# Side-chain replacements in a minibinder against a MazG-like family protein

The target is a MazG-like family protein.

Target sequence: MTDSTTTARTRAVNSVLSEMTKQDERWGADRDHHPFVWASILGEEVGEFHQAILHDVFGGNHSGTARDEAVQIAAVALQVIEYYDRRRPGLSYLNNTAWVGFDPGHECTP

Starting minibinder: SERLERLAEPMSPAEAFRLMIVTDTVNELGVSRTFALVTGDDERVRRIDRAFDRFVDSVSPDLADFARSMFSRWYGIDVEKMRRFVAAN

Here is the predicted structure of the unmutated complex.
Amino acid sequence: MTDSTTTARTRAVNSVLSEMTKQDERWGADRDHHPFVWASILGEEVGEFHQAILHDVFGGNHSGTARDEAVQIAAVALQVIEYYDRRRPGLSYLNNTAWVGFDPGHECTP
Amino acid sequence: SERLERLAEPMSPAEAFRLMIVTDTVNELGVSRTFALVTGDDERVRRIDRAFDRFVDSVSPDLADFARSMFSRWYGIDVEKMRRFVAAN
């Protein structure tokens, strides 16, 4: 255990929250994308993270961007969590075949 | 990120599914291509590039343009440096 690890975690979390705020200002808060769109957004950021890592190790124009892409991945993941939480008034995740994005909520029971 | 947010905004569930298929396909091909580059498998790199070309021919023009943009992110790697890395390890 060291205090350095605690400080680094706080900086990482703050970077993610700051990015989420920027995205909310740009595209609006509480976006209700279809789950397939959320999956697509996450997939795009993963691809950019791969690019950044490959360029760091082997060279390329996107060297030095891996931290930024990791922040993007985390921001999207948190936005997805928030999306599902908005769709589950009460306590449960939808387990039926219905698309979660437009669930009326009363079918979401533990 | 910004391009995908705009592209997806007025999208039906069926269109969103197609977008997810495109994203998954391009990433899968990109990862496979990178592995082939790292291991020096030039023939597999060529096969993957041809598979990508066929894939973009099978989707709408807008999705093809997006797919090309995404796939290009898997380029720009110093292939000679990668080959030397693999040869040394």

All structures and outcomes here are computed predictions, not measurements.

## 1. E2Y

Predicted affinity rises with E2Y, in the binder's first helix. The glutamate forms a salt bridge with target Arg26 and rests against Trp27. Tyrosine stays on Trp27 and both hydrogen-bonds to Arg26 and lies along it, so its broad ring may cover this patch better, although contacts also shift elsewhere. This mutant becomes the baseline.

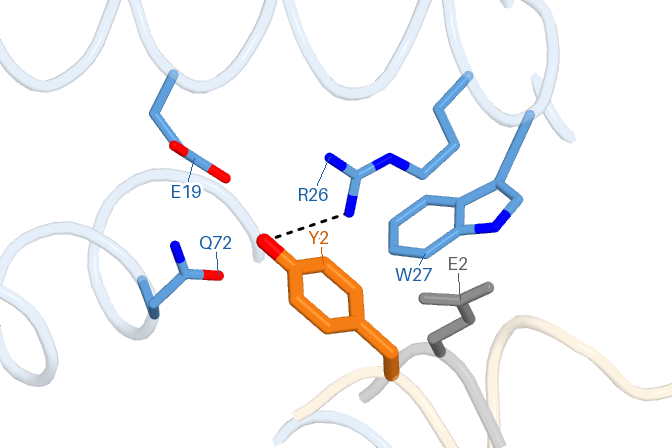
E2Y near target Arg26 and Trp27, with the old side chain gray, the new one orange and target residues blue. Here and below, any dashes link polar atoms that lie close in one sampled model; only those that persist from model to model count as bonds in the text.

## 2. S1T + F85Y

S1T + F85Y has a neutral predicted effect and is not kept. At the binder's N-terminus, serine's hydrogen bonds to target Glu45 and Glu48 give way to simple contact between threonine and Glu48. In helix 5, tyrosine meets target Val57 and Phe58 just as phenylalanine does.

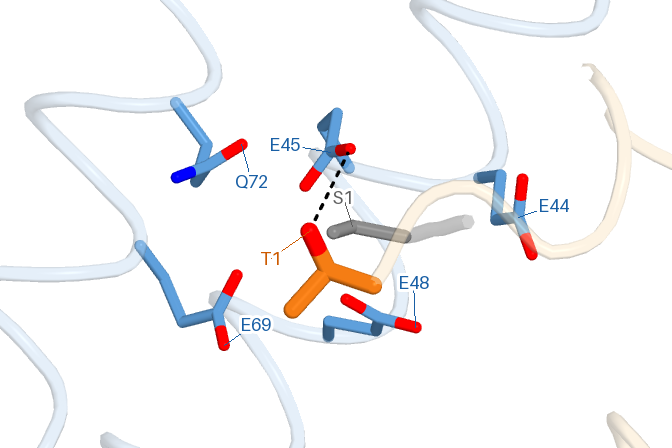
S1T beside target Glu44, Glu45 and Glu48.

## 3. I77M

The I77M mutant is predicted to bind more weakly, so the baseline stands. From the loop before helix 5, isoleucine touches target Leu54 and Phe58; methionine keeps only Phe58. Binder Lys81 also loses Phe58, while binder Thr34 picks up Leu54. The longer, more flexible chain may sit awkwardly here.

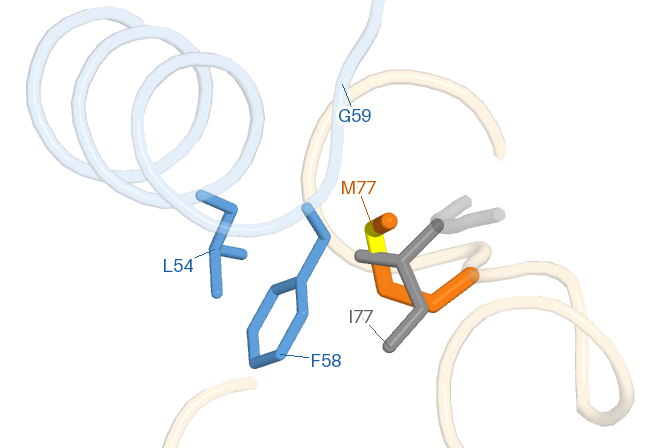
I77M with target Leu54, Phe58 and Gly59.

## 4. I77S + M82W

With I77S + M82W, predicted affinity falls, and the pair is dropped. Serine has no stable partner on the target, whereas tryptophan in helix 5 extends methionine's contact with target Phe58 to Leu54, His55 and Gly59, hydrogen-bonding to the glycine backbone. Binder Lys81 again leaves target Phe58. Either a polar group beside a hydrophobic patch or the added bulk could be responsible.

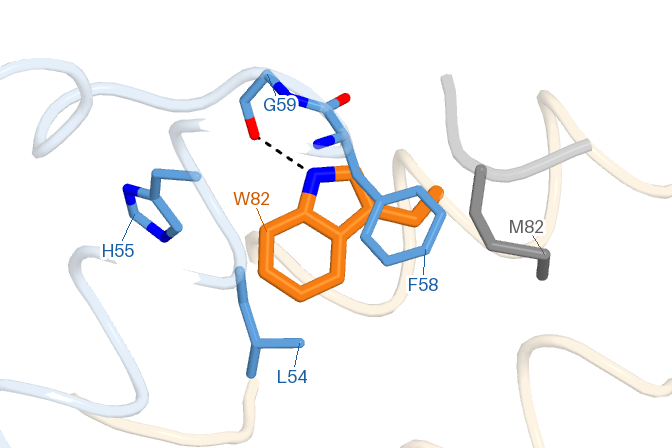
M82W among target Leu54, His55, Phe58 and Gly59.

## 5. T23V

T23V, in helix 2, is predicted to be helpful and joins the baseline. Both residues lie against target Gly43, so the contacts alone do not explain the gain. Valine has nearly threonine's shape, with a methyl in place of the hydroxyl, and is plausibly easier to bury against the surface that a glycine leaves open.

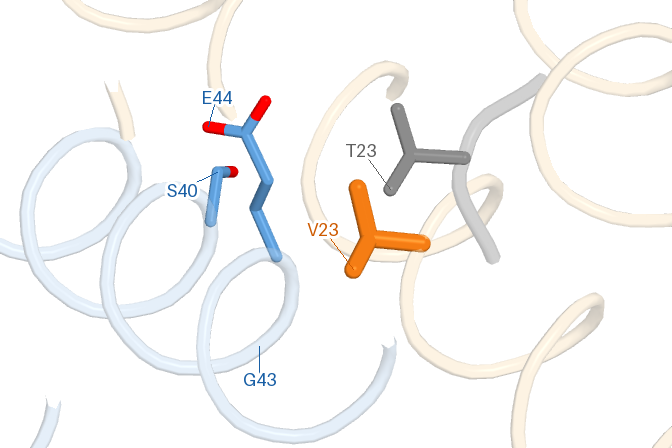
T23V facing target Ser40, Gly43 and Glu44.

## 6. Y2E

Restoring glutamate with Y2E leaves predicted affinity about level, and tyrosine stays. The ring's contacts with target Arg26 and Trp27 disappear, and glutamate only grazes target Glu44, Glu45 and Glu48. Tyrosine's earlier advantage therefore seems to depend on its surroundings.

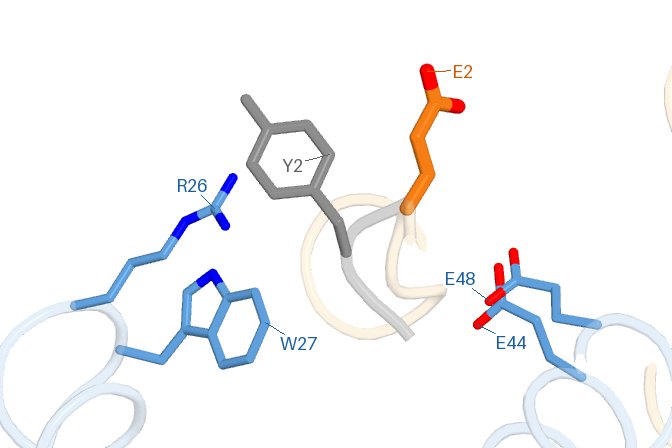
Y2E with target Arg26, Trp27, Glu44 and Glu48.

## 7. W74F + K81R

The W74F + K81R mutant is expected to be a weaker binder and is set aside. In helix 4, phenylalanine retains tryptophan's target partners, Glu44, Gly47, Glu48 and Gln51. Arginine keeps lysine's contact with target Phe58 and adds a hydrogen bond to the Gly59 backbone. No lost contact explains the result; the smaller ring may fill its site less well, but neither replacement is isolated.

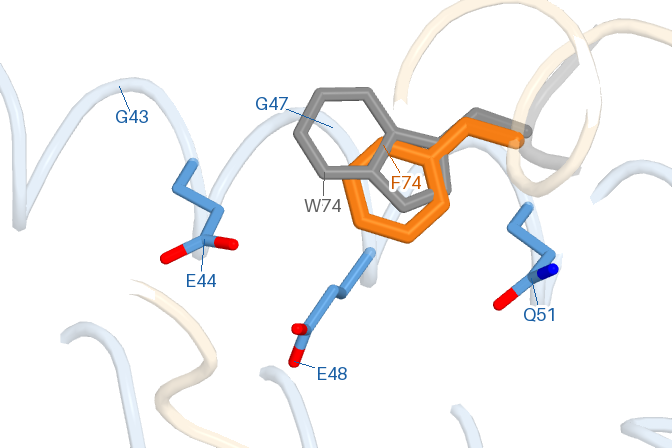
W74F against target Glu44, Gly47, Glu48 and Gln51.

## 8. K81Y

K81Y, in helix 5, is predicted to be harmless but brings no gain, so lysine remains. Both side chains lean on target Phe58, suggesting that lysine's aliphatic stem serves as well as a ring.

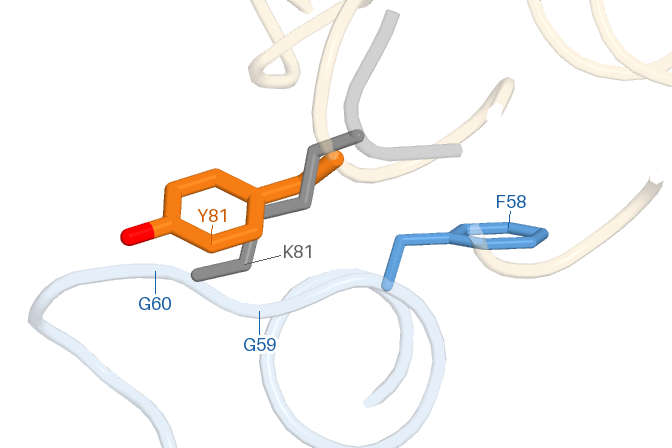
K81Y beside target Phe58, Gly59 and Gly60.

## 9. P13N + F17Y

The predicted effect of P13N + F17Y is negative, and neither is retained. Early in helix 2, asparagine exchanges proline's packing against target His34 for a hydrogen bond and also reaches target Trp99. Tyrosine preserves the contact with target Phe36. The cost might come from losing proline's rigidity or from adding polarity at either site.

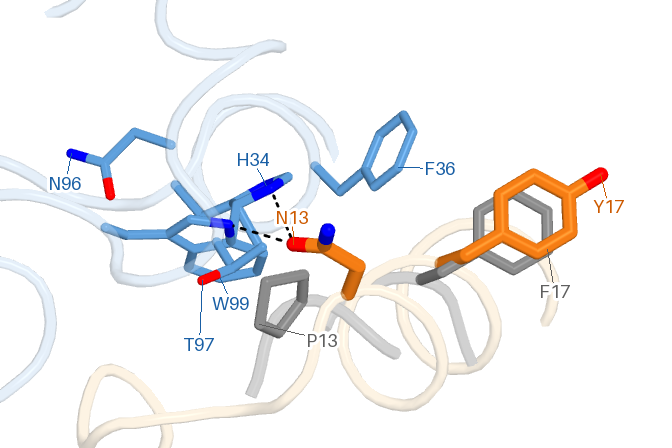
P13N + F17Y near target His34, Phe36 and Trp99.

## 10. L19A + M20K

Predicted affinity falls sharply with L19A + M20K, which is discarded. In helix 2, alanine hardly reaches target Ser40, where leucine sits. Lysine keeps methionine's contact with target Ala39 and its backbone hydrogen bond to Ser40, but loses Phe36. Binder Leu4 and Trp74 also lose packing against target Glu44. Removing nonpolar bulk while introducing a charge probably disrupts this patch, though the two effects cannot be separated.

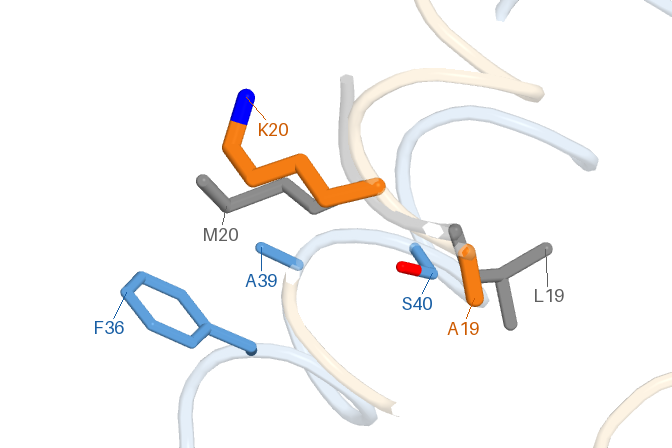
L19A + M20K opposite target Phe36, Ala39 and Ser40.

## 11. A16L + W74Y

A16L + W74Y is predicted to be harmful, leaving the baseline as it is. Leucine in helix 2 spreads beyond alanine's target partner, Phe36, to His34 and Val37. Tyrosine keeps tryptophan's neighbors and adds hydrogen bonds to target Glu44 and Glu48. However, binder Glu5 loses target Trp27 and its salt bridge to Arg31, so the local gains may come at the expense of helix 1.

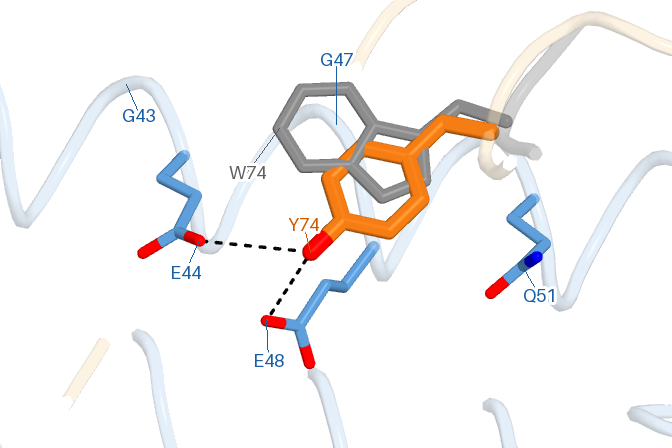
W74Y with target Glu44, Gly47, Glu48 and Gln51.

## 12. V38A + R73G

The V38A + R73G mutant is predicted to bind more tightly and becomes the baseline. Alanine in helix 2 gives up valine's contact with target Phe58. Glycine in helix 4 loses the backbone hydrogen bond to target Gln51 and merely brushes Gln51 and His55.

Elsewhere, binder Arg3 gains a salt bridge to target Glu48, and binder Val23 and Phe66 meet target Ser40 and Glu44, respectively. Binder Glu5 loses its polar links to target Arg31 and His33. Trimming side chains may let the helices settle differently, but neither replacement can take the credit alone.

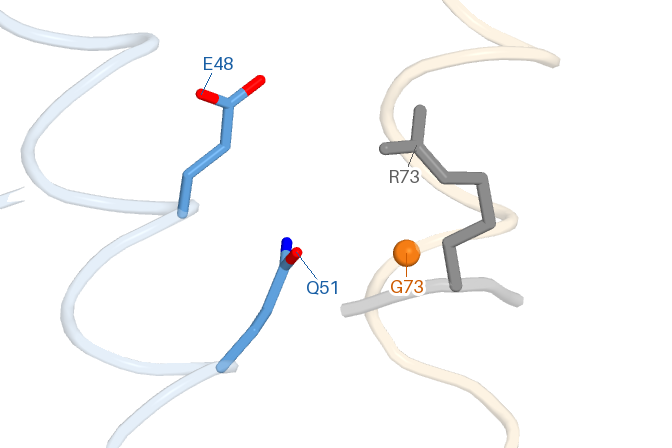
R73G near target Glu48 and Gln51.

## 13. E5D

E5D makes little difference to predicted affinity and is not adopted. The shorter acid in helix 1 still touches target Trp27 and adds a salt bridge to Arg26. That pairing may only repay the cost of drawing the charges away from water.

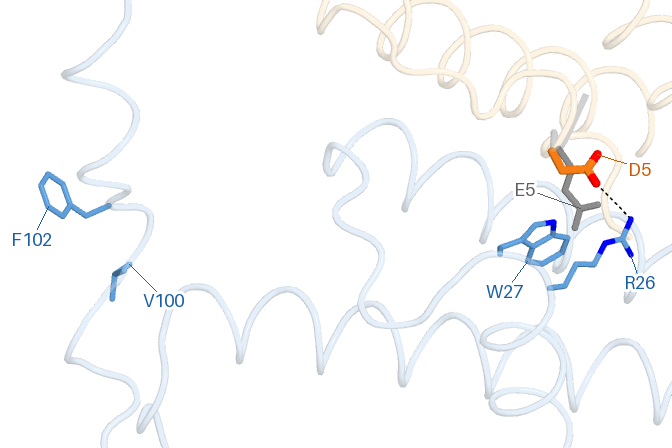
E5D beside target Arg26 and Trp27.

## 14. Y2W

The Y2W mutant is expected to bind about as well as the baseline, which is retained. Tyrosine now touches only target Trp27, and tryptophan adds Arg26. More aromatic surface apparently offers little at this end of the helix.

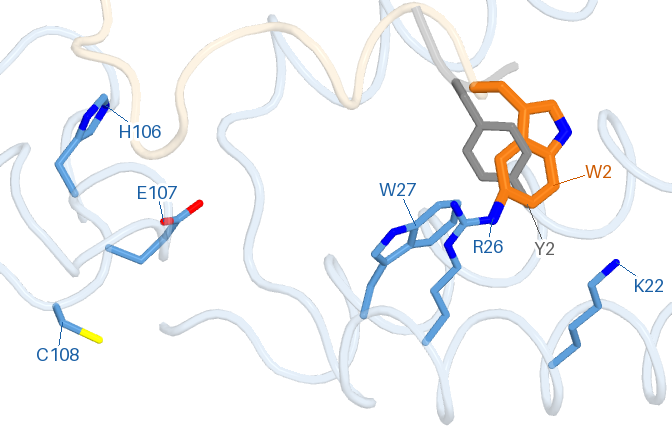
Y2W near target Lys22, Arg26 and Trp27.

## 15. Y2E + E5L

Y2E + E5L has a positive predicted effect, and both are carried forward. Binder Glu2 trades the ring's contact with target Trp27 for a salt bridge to Arg26. Binder Leu5 keeps its predecessor's contact with target Trp27 and also reaches Ile41. Nearby, binder Ser1 gains a hydrogen bond to target Glu44 and binder Ala8 meets target Val37, although the salt bridge from binder Arg3 is lost.

Leucine suits the hydrophobic pair it touches and is the likelier contributor, since Y2E alone is neutral. That comparison uses an earlier baseline, however, so the replacements may also cooperate.

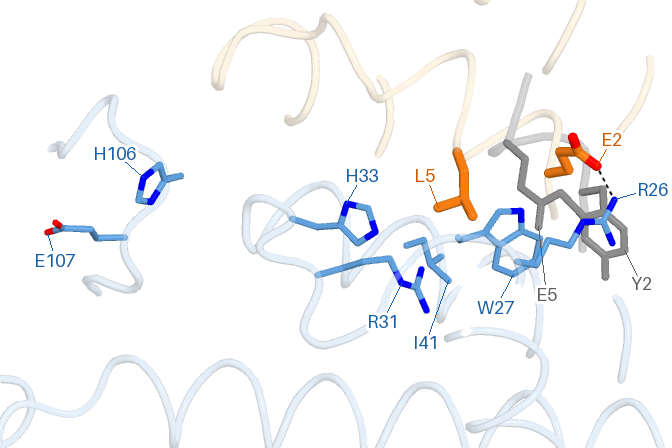
Y2E + E5L with target Arg26, Trp27 and Ile41.

## 16. L4I

Predicted affinity holds steady with L4I, and leucine stays. Both isomers sit against target Ser40, Ile41 and Glu44, suggesting that this helix 1 site tolerates either branching pattern. New salt bridges from binder Arg3 to target Glu44 and Glu48 bring no net benefit.

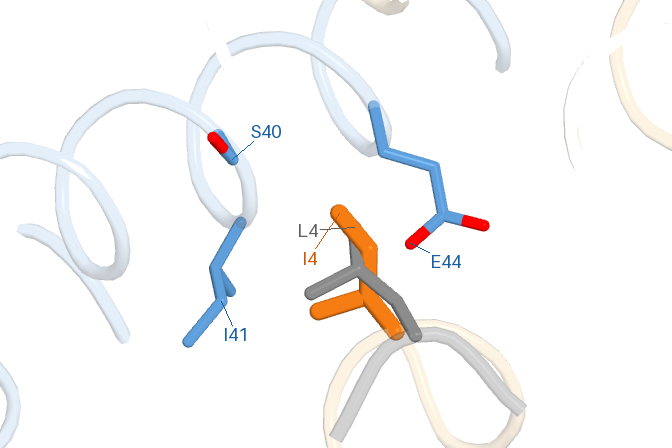
L4I against target Ser40, Ile41 and Glu44.

## 17. I77A

I77A is predicted to be neutral and is not kept. Isoleucine's packing against target Leu54 and Phe58 dwindles to glancing contact with His55, Phe58 and Gly59. Backbone hydrogen bonds appear from binder Tyr75 to target His55 and from binder Asp78 to target Phe58, and these may compensate. Losing Leu54 is thus unlikely to be the whole explanation for I77M, although the baselines differ.

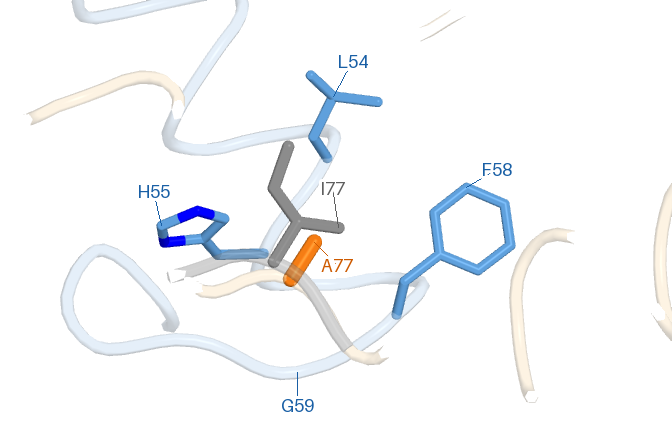
I77A among target Leu54, His55, Phe58 and Gly59.

## 18. S1Y + W74T

The S1Y + W74T mutant is expected to be a much weaker binder and is rejected. Tyrosine loses serine's side-chain hydrogen bond to target Glu44 but touches target Gln23, Trp27, Ile41, Glu45 and Val76. Where tryptophan spans target Gly47, His50, Gln51 and Leu54, threonine scarcely reaches Gln51. Loss of that broad ring is a plausible cause, but the terminal replacement may contribute.

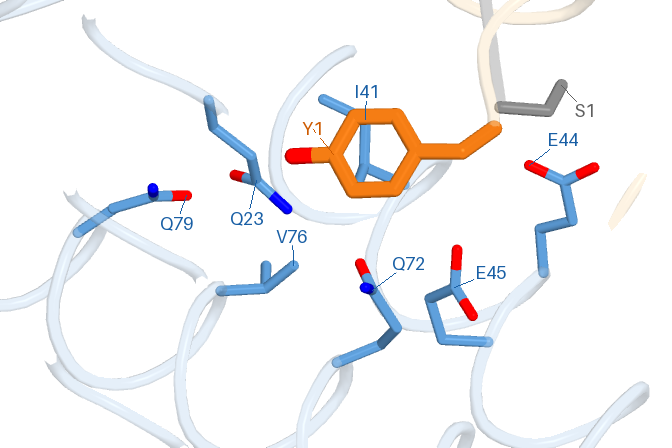
S1Y near target Gln23, Ile41, Glu44, Glu45 and Val76.

## The best design and what the target favors

Mutant 15 ranks highest and is predicted to bind far more tightly than the start. It carries E5L + T23V + V38A + R73G, with position 2 back at glutamate.

Final sequence: SERLLRLAEPMSPAEAFRLMIVVDTVNELGVSRTFALATGDDERVRRIDRAFDRFVDSVSPDLADFARSMFSGWYGIDVEKMRRFVAAN

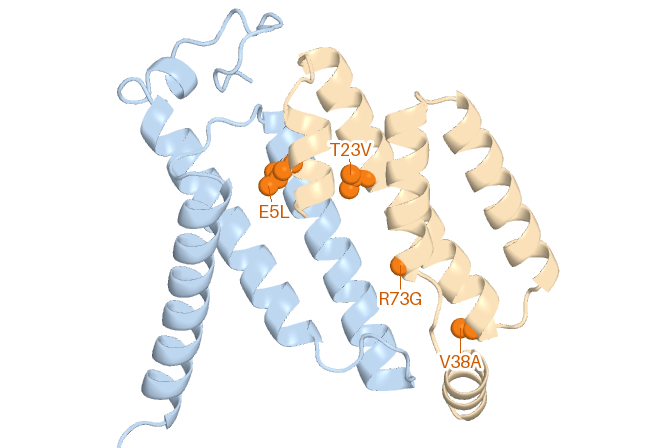
The final complex, with the target pale blue, the binder pale orange and side chains that differ from the start as orange spheres.

The predictions favor a largely nonpolar binder face along the target helix from Phe36 to Phe58. On the binder, Leu19 and Met20 cover target Phe36, Ala39 and Ser40, and valine is preferred to threonine at position 23, over target Gly43. Binder Trp74 lies across target Gly47 and its neighbors. Every mutant replacing it lowers predicted affinity, although each carries a second change.

At one end, the models favor leucine at binder position 5 against target Trp27 and Ile41, accept leucine or isoleucine at 4, and allow glutamate or an aromatic residue at 2. At the other, binder Ile77, Lys81, Met82 and Phe85 surround target Phe58. Tyrosine is tolerated at 81 and 85, and alanine at 77, where methionine is disfavored. Small residues at binder positions 38 and 73 are favored as a pair.

The predictions argue most strongly against combinations that shrink and charge the binder's Leu19 and Met20 patch or remove the ring at 74. They also give little reason to add hydrogen bonds or salt bridges for their own sake, since these repeatedly appear without any rise in predicted affinity.